# Side-chain chemistry at an antibody interface with an XRE family regulator

A protein surface rich in lysine, arginine, aspartate and glutamate poses a mixed chemical problem: a binder has to accommodate charges of both signs while fitting against the nonpolar groups between them. The site examined here was such a surface, formed by helices and loops of an XRE family DNA-binding transcriptional regulator from Bacillota. The binder was an antibody Fv. All structures and changes in binding were computational predictions, not experimental observations.

Target sequence: MEKNEIKVTYSPLWKLLIDRKMAKSELRSKTHIAASTFTKMNNDQMVSMDVIARICDELQCTFDDVVQIEKESEEGAEA

Starting design: VH: QVQLKESGPGILQPSQTLSLTCSFSGFSDDDYAIGMSWIRQPSGKGLEWLAHILDEYFIHYNPSLKSRLKISKDTSNNQVFLKITSVDTADTATYYCVQGIFAYWGQGTSVTVSS VL: DIVLTQSPGSLAVSLGQRATISCRASESYLSGRELLVHWYQQKPGQPPKLLIYRNSNLESGIPDRFSGSGSRTDFTLTINPVEADDVATYYCQQGGRYSTTFGAGTKLEIK

Modelled complex:
């Protein structure tokens, strides 16, 4: 499967936690997400939609607040 | 201990580019993401947020200044940079480097744009 | 852009009395997020210091005579009782995904 070519980032989520002064471990505890799933997110790997939905419900936010597709834009590539 | 230190040119002329550097250290808590912001304050006036960087995928700017701002981060050297192009006297302020929801602030660096 | 309007612009309060500072937001939602307000104290010649985060949570090391309340568009910082060390300018701030804004500040003085 060629899914490795589609890349995501959870940088929106990490920024949201900064805005909330919330630890990653606090989020994991409140959402009951397995540690292995959080490790995938820290490594920008895809997780199930159920995981993303639970985070959104806990944080009262939208999917765009949690994850985005890495764009192969000239701006992002020049970083 | 968490430390943030800004450095800049002190004085520059209108139309020049202002370059600021923030050196940071002492962040050892892996349980929090490290996001850095630049905030400025003209003498006797309020606070104005300029930009935020988490990483190369999450950068945002004050919309009223966006066309003049460039923020970047060098993670290996624990530094964050801000450039402001085409400065004028309105850019005279103290510039702060800040971490998180602004729980950690540098002491600020004074910048004067003289006419 | 969310505009934060602080009132009053300045406030004089007797020692031992209550001070109340208001912060009103132009919008109650930002990109599906609950609007959360943080409060800072700034003394002359110093950078701001975080007092209250996420509307009502007291930052570590801050005396419990500081408290925050409010939701949606209306937020309040309360100092009770006011002490001499509280002479400062107070700012509210909201942080969203795209941008952050500060109120214009409220100067607190002892009368």
């Amino acid at each position: 499967m060629e899914k490795n070519e589609i890349k995501v980032t959870y940088s929106p989520l990490w920024k949201l936690l900064i805005d909330r002064k919330m630890a990653k471990s606090e989020l994991r505890s409140k959402t009951h997400i397995a540690a292995s799933t959080f490790t995938k997110m820290n490594n920008d790997q895809m997780v199930s939609m159920d995981v993303i939905a639970r985070i959104c419900d806990e944080l009262q936010c939208t999917f765009d607040d949690v994850v985005q597709i890495e764009k192969e834009s000239e701006e992002g590539a020049e970083a | 201990q968490v430390q943030l230190k800004e450095s800049g040119p002190g004085i520059l002329q209108p139309s020049q580019t202002l370059s600021l550097t923030c050196s940071f250290s002492g962040f050892s808590d892996d349980d929090y993401a490290i996001g850095m912001s630049w905030i400025r304050q003209p003498s006797g006036k309020g606070l104005e947020w300029l930009a935020h960087i988490l990483d190369e995928y999450f950068i945002h700017y004050n919309p009223s200044l966006k066309s003049r701002l460039k923020i970047s981060k060098d993670t290996s050297n624990n530094q964050v940079f801000l450039k402001i192009t085409s400065v004028d006297t309105a850019d005279t302020a103290t510039y702060y480097c800040v971490q998180g929801i602004f729980a950690y602030w540098g002491q600020g660096t004074s910048v004067t744009v003289s006419s | 852009d969310i505009v934060l309007t602080q009132s009053p612009g300045s406030l004089a309060v007797s020692l031992g009395q209550r001070a109340t500072i208001s912060c009103r937001a132009s919008e109650s939602y930002l990109s599906g997020r609950e609007l959360l307000v943080h409060w800072y104290q700034q003394k002359p010649g110093q950078p701001p210091k975080l007092l209250i985060y996420r509307n009502s949570n007291l930052e570590s090391g801050i005396p419990d005579r500081f408290s925050g309340s409010g939701s949606r568009t209306d937020f309040t910082l309360t100092i009770n009782p006011v002490e001499a060390d509280d002479v400062a300018t107070y700012y509210c701030q909201q942080g969203g995904r795209y941008s952050t804004t500060f109120g214009a500040g409220t100067k607190l003085e002892i009368k």

Numbering is sequential along each chain rather than by an antibody scheme. Binder residues are marked VH or VL, and residues without a chain label belong to the target. Each design was made from, and compared with, the best design so far.

## CDR-L3 and the acidic patch

VL R97V was predicted to be strongly deleterious. In the starting design, VL Arg97 formed a salt bridge with target Asp65 and hydrogen bonds to Gln68 and the backbone of Asp64. The valine design could not be placed reliably on the target, so its contacts were unknown. A short hydrocarbon side chain offers neither the charge nor the hydrogen-bond donors of arginine, which probably accounted for the loss.

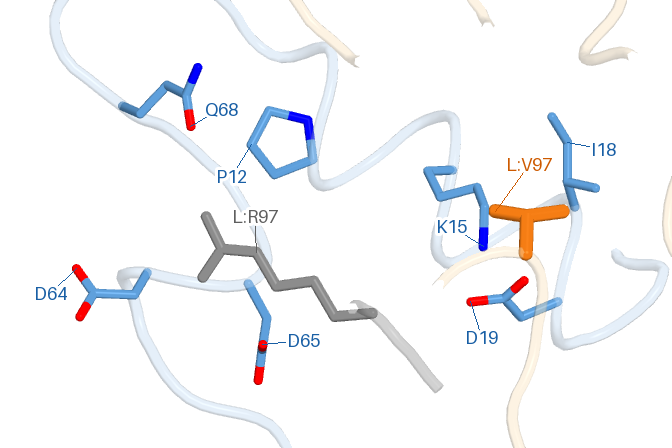
VL R97V laid onto the earlier pose near target Asp64, Asp65 and Gln68, with the old side chain gray, the new one orange and target residues blue. Each close-up shows one of several predicted models, with close polar atoms joined by dashes; only those that persist from model to model count as bonds in the text.

## CDR-H2 and the surface around Ser11

VH Y57R was predicted to be neutral and was not kept. The tyrosine had rested against Thr9 and Glu70, with a hydrogen bond to Glu70 and a backbone hydrogen bond to Gln68. Arginine replaced these with a salt bridge to Glu70. Elsewhere, a backbone hydrogen bond appeared between VL Glu34 and target Gln60, while VH Leu54 lost contact with Lys15. The gains and losses apparently balanced.

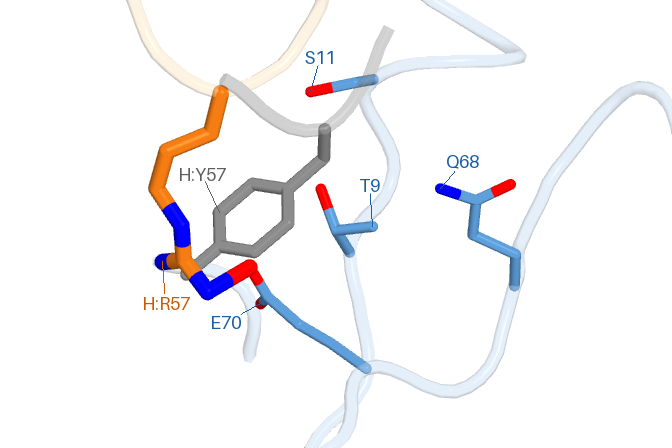
VH Y57R with target Thr9, Ser11, Gln68 and Glu70.

With VH F58W the modelled interface improved, and this became the best design so far. Tryptophan lay against Ser11, Pro12 and Lys15, as phenylalanine had, although neighbouring VH Tyr57 lost its backbone hydrogen bond to Gln68. Since the ring's partners were unchanged, the larger indole may simply have covered the proline and the hydrocarbon portion of the lysine more fully.

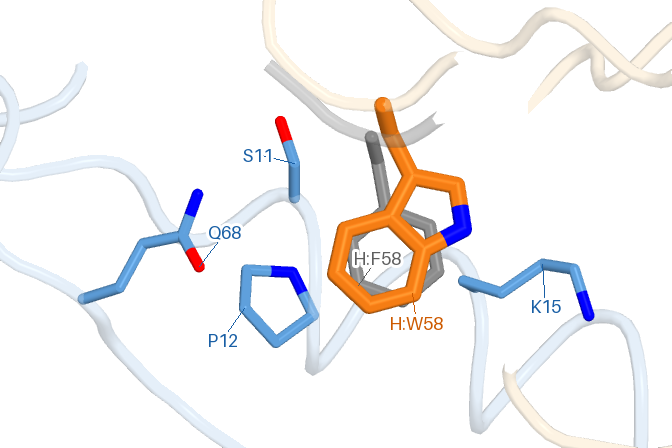
VH F58W beside target Ser11, Pro12, Lys15 and Gln68.

With VH L54F the modelled interface deteriorated sharply. Leucine had fitted against Ser11, Trp14 and Lys15 on a target helix, and no dependable binding arrangement emerged with phenylalanine. The rigid ring may have been too large for that space, and leucine was retained.

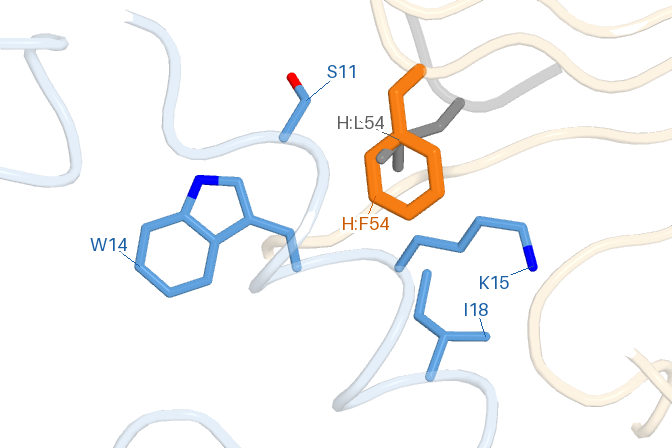
VH L54F with target Ser11, Trp14, Lys15 and Ile18.

## The Lys21 region and the flank of CDR-H2

VH I101P, in CDR-H3, was predicted to be highly deleterious. Isoleucine had touched Ile18, Asp19 and Lys21, whereas proline reached only Lys21. VL gained contacts with Asp19, Arg20 and Lys21, but VH Leu54 lost its packing against Lys15, and VH Tyr57 lost its Thr9 contact and Glu70 hydrogen bond. Proline's shorter reach and constrained backbone may have changed how the Fv sat on the target.

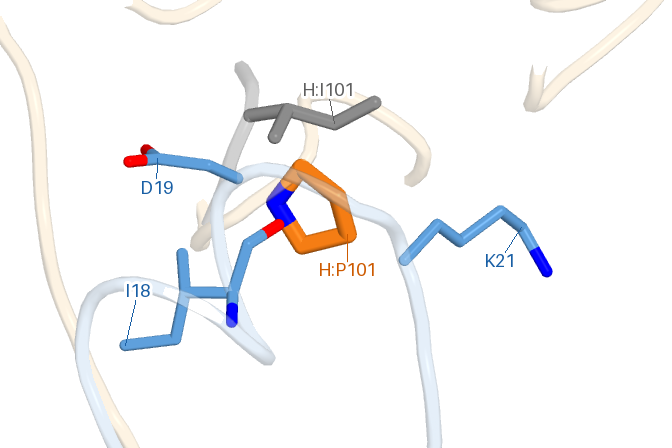
VH I101P near target Ile18, Asp19 and Lys21.

The modelled interface deteriorated after VH I59Y in CDR-H2. Neither isoleucine nor tyrosine made a persistent target contact in this comparison, but the hydrogen bond from VH Tyr57 to Glu70 disappeared. An indirect effect on the loop was possible, since direct contacts did not explain the result.

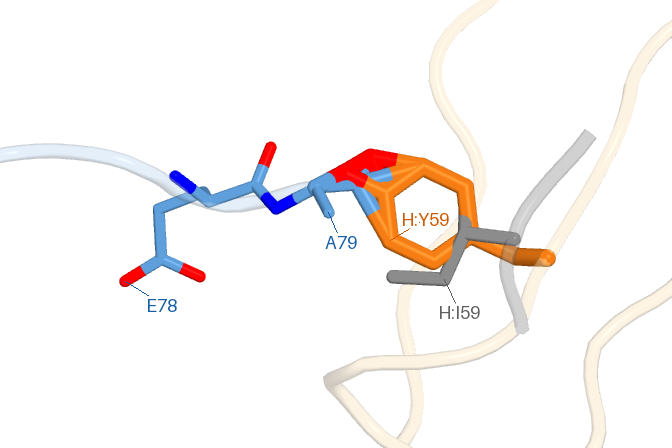
VH I59Y with target Glu78 and Ala79.

VH I101F was predicted to be deleterious. Phenylalanine met the same residues as isoleucine, namely Ile18, Asp19 and Lys21, so no lost partner accounted for the difference. Taken with the proline design, this suggested that the site suited the branched aliphatic shape of isoleucine, and that nonpolar character alone was insufficient.

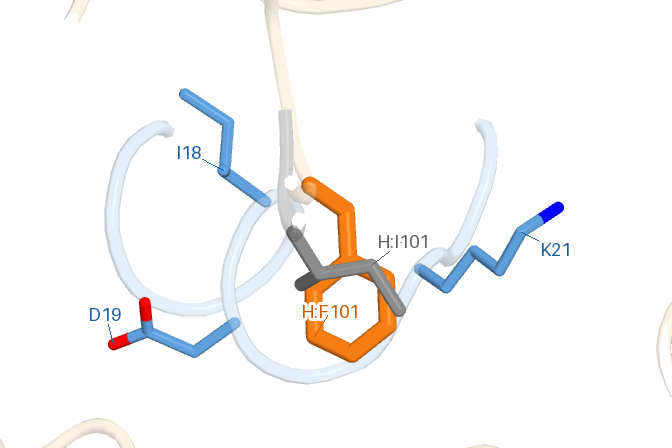
VH I101F beside target Ile18, Asp19 and Lys21.

The framework substitution VL Y53K caused a large deterioration of the modelled interface. Tyrosine had lain against target Lys21, and the lysine design had no trustworthy placement. An aromatic ring can support a lysine's hydrocarbon chain and interact favorably with its charge. Replacing the ring with another cation probably removed that support and introduced repulsion.

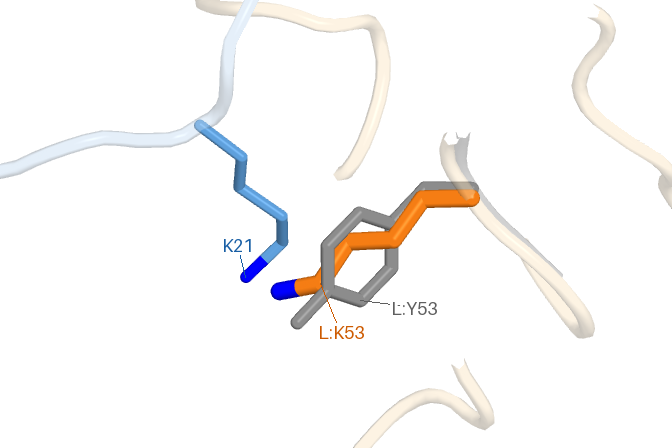
VL Y53K laid onto the earlier pose, with target Lys21.

VH I59L was predicted to be strongly deleterious. Like isoleucine, leucine had no lasting contact with the target. New packing appeared between VH Trp58 and Gln68 and between VL Arg33 and Cys61, while VH Leu54 lost Lys15 and VH Tyr57 lost its Thr9 contact and Glu70 hydrogen bond. Both leucine and tyrosine lack isoleucine's branch at the beta carbon, which may have helped to hold CDR-H2 in shape. The best design so far still carried only VH F58W.

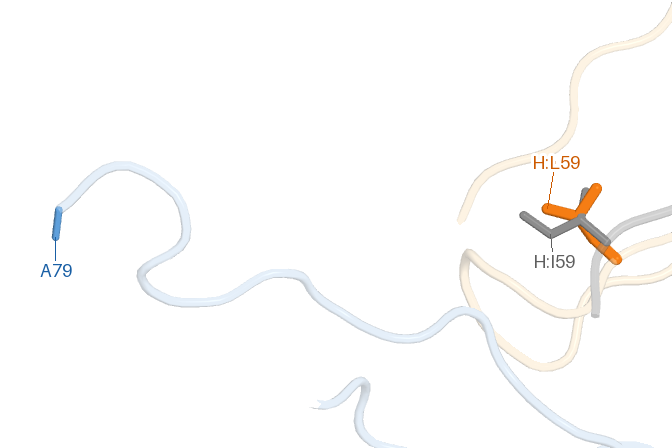
VH I59L with target Ala79.

VH A103E, in CDR-H3, was predicted to be beneficial. Alanine had not engaged the target consistently, whereas glutamate formed a salt bridge with Lys21. The longer, acidic side chain evidently reached a positive charge that could accept another partner alongside VL Glu59. The substitution was carried forward, making VH F58W+A103E the best design so far.

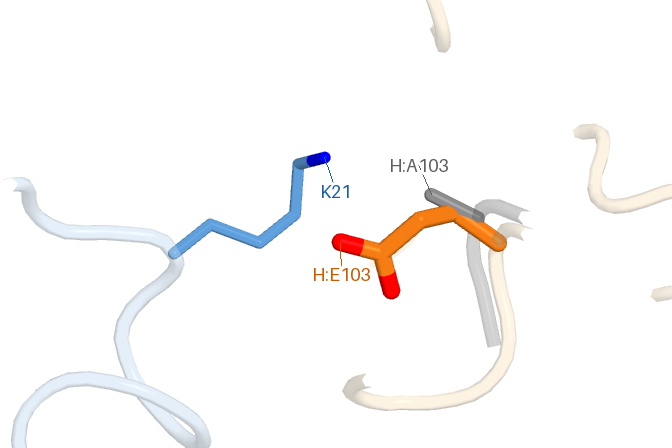
VH A103E beside target Lys21.

## Tyrosines of CDR-H1 and CDR-H2

VH Y32D left the modelled interface essentially unchanged in quality and was not adopted. The CDR-H1 tyrosine had packed against Met22 and Ala23, while aspartate kept the Ala23 contact and added a hydrogen bond to the backbone of Lys24. VH Asp31 no longer packed against Ser25, and VL Gly96 lost a backbone hydrogen bond to Lys15. The new polar contact may have offset these losses.

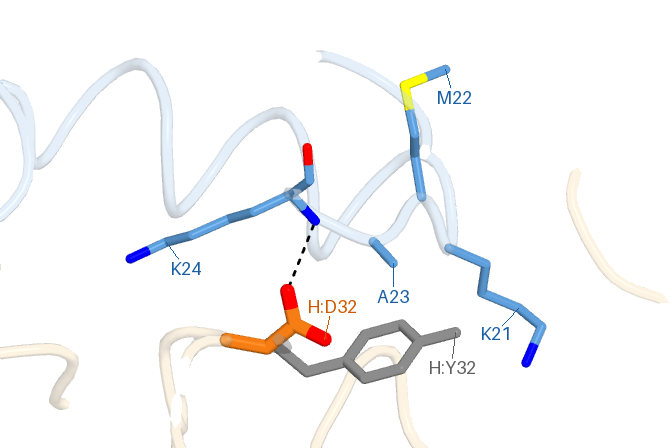
VH Y32D with target Lys21, Met22, Ala23 and Lys24.

For VH Y57S, the predicted effect was deleterious. Tyrosine had packed against Thr9 and Glu70 and hydrogen-bonded to the latter, but serine only grazed Thr9, Ser11 and Glu70. In addition, VL Arg33 came close to the like charge of Arg20, and VL Arg97 lost its bond to the Asp64 backbone. Because arginine had earlier been tolerated in place of VH Tyr57, the position seemed to need a side chain long enough to engage Glu70, rather than a hydroxyl as such.

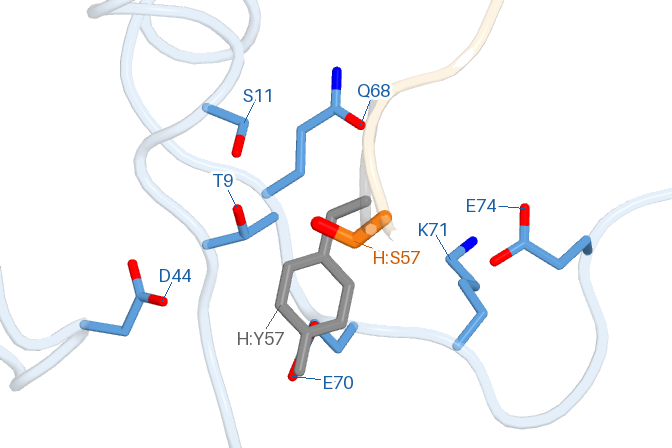
VH Y57S near target Thr9, Ser11, Gln68 and Glu70.

VH Y61R was predicted to be neutral, and tyrosine was retained. In the best design so far, this CDR-H2 residue packed against and hydrogen-bonded to Glu75, whereas arginine found no stable partner despite the acidic residues nearby. Contacts with this loop near the end of the target sequence may therefore have contributed little.

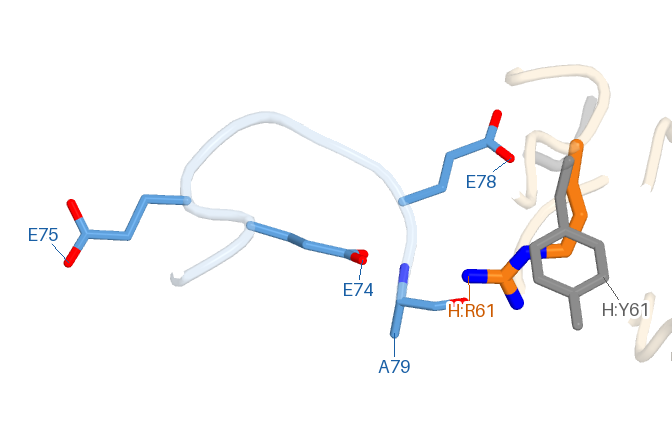
VH Y61R with target Glu74, Glu75, Glu78 and Ala79.

## CDR-H3 and CDR-L2 facing Arg20 and Lys21

After VH E103W, the modelled interface deteriorated severely. Tryptophan lay against Lys21 but could not preserve the salt bridge, and the Fv shifted on the target. VL Leu36 and VL His38 gained contacts with Arg20, and the histidine also bonded to the Asp19 backbone. Meanwhile, VH Asp31 lost part of its hold on Ser25, and VH Tyr32 lost Met22. The missing charge and the added bulk probably both contributed, and glutamate was kept.

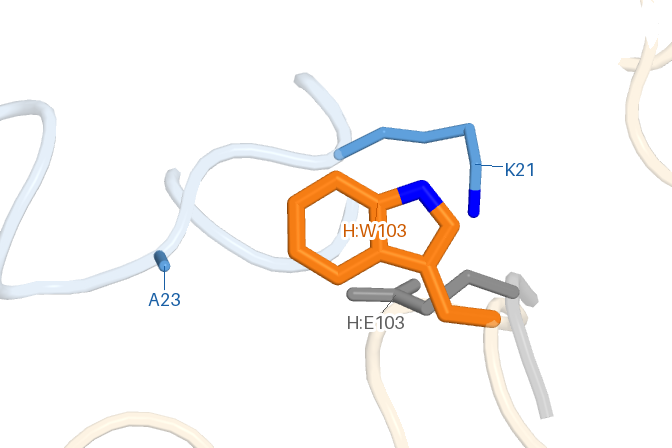
VH E103W, with the earlier binder laid onto the new pose, near target Lys21 and Ala23.

VL R54T had a neutral predicted effect and was not carried forward. The CDR-L2 arginine had rested against target Arg20, while threonine only brushed Asp19 and Arg20, and VH Asp31 lost its packing against Ser25. Contact between like-charged side chains may have offered little net benefit to begin with.

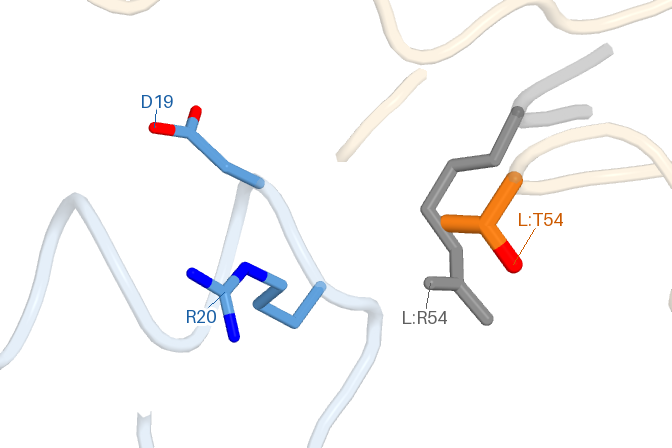
VL R54T beside target Asp19 and Arg20.

## The interface as a whole

The best design overall was VH F58W+A103E. Its modelled interface was greatly improved over that of the starting design, and was predicted with moderate confidence.

Final design: VH: QVQLKESGPGILQPSQTLSLTCSFSGFSDDDYAIGMSWIRQPSGKGLEWLAHILDEYWIHYNPSLKSRLKISKDTSNNQVFLKITSVDTADTATYYCVQGIFEYWGQGTSVTVSS VL: DIVLTQSPGSLAVSLGQRATISCRASESYLSGRELLVHWYQQKPGQPPKLLIYRNSNLESGIPDRFSGSGSRTDFTLTINPVEADDVATYYCQQGGRYSTTFGAGTKLEIK

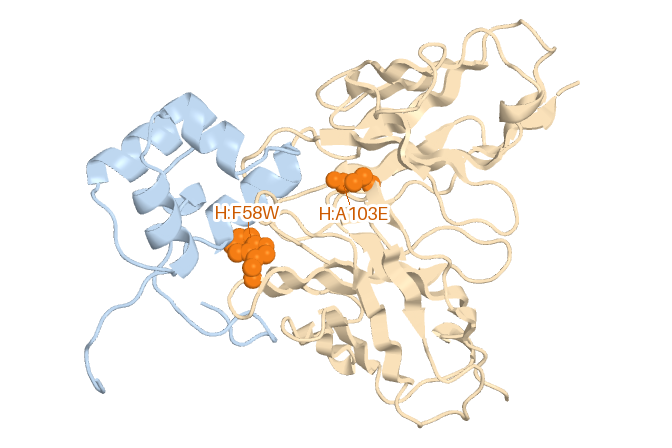
The whole final complex, with the target pale blue, the binder pale orange and side chains that differ from the start shown as orange spheres.

The predictions favored a binder that matched the target's charges locally. An acidic side chain at VH 103 and an aromatic one at VL 53 suited Lys21, while arginine at VL 97 suited Asp64 and Asp65. Salt bridges from VL Arg33 to Asp19 and Asp65 and from VL Glu59 to Lys21 also appeared in the final model, as did hydrogen bonds from VH Asp31 to Lys24 and Ser25, but these positions were not varied.

Along the helical surface, the predicted preference depended on shape: a broad tryptophan ring at VH 58, but leucine at VH 54 and isoleucine at VH 101. VH 57 favored a long side chain able to bond with Glu70. Isoleucine was also preferred at VH 59, possibly for loop structure, although it did contact Ser73 in the final model. VH 32, VH 61 and VL 54 each tolerated the one replacement tried.

The predictions argued against phenylalanine at VH 54 or VH 101, proline at VH 101, tryptophan at VH 103, a positive charge at VL 53 facing Lys21, and short side chains at VH 57 or VL 97, where the binder had to reach the target's acidic groups.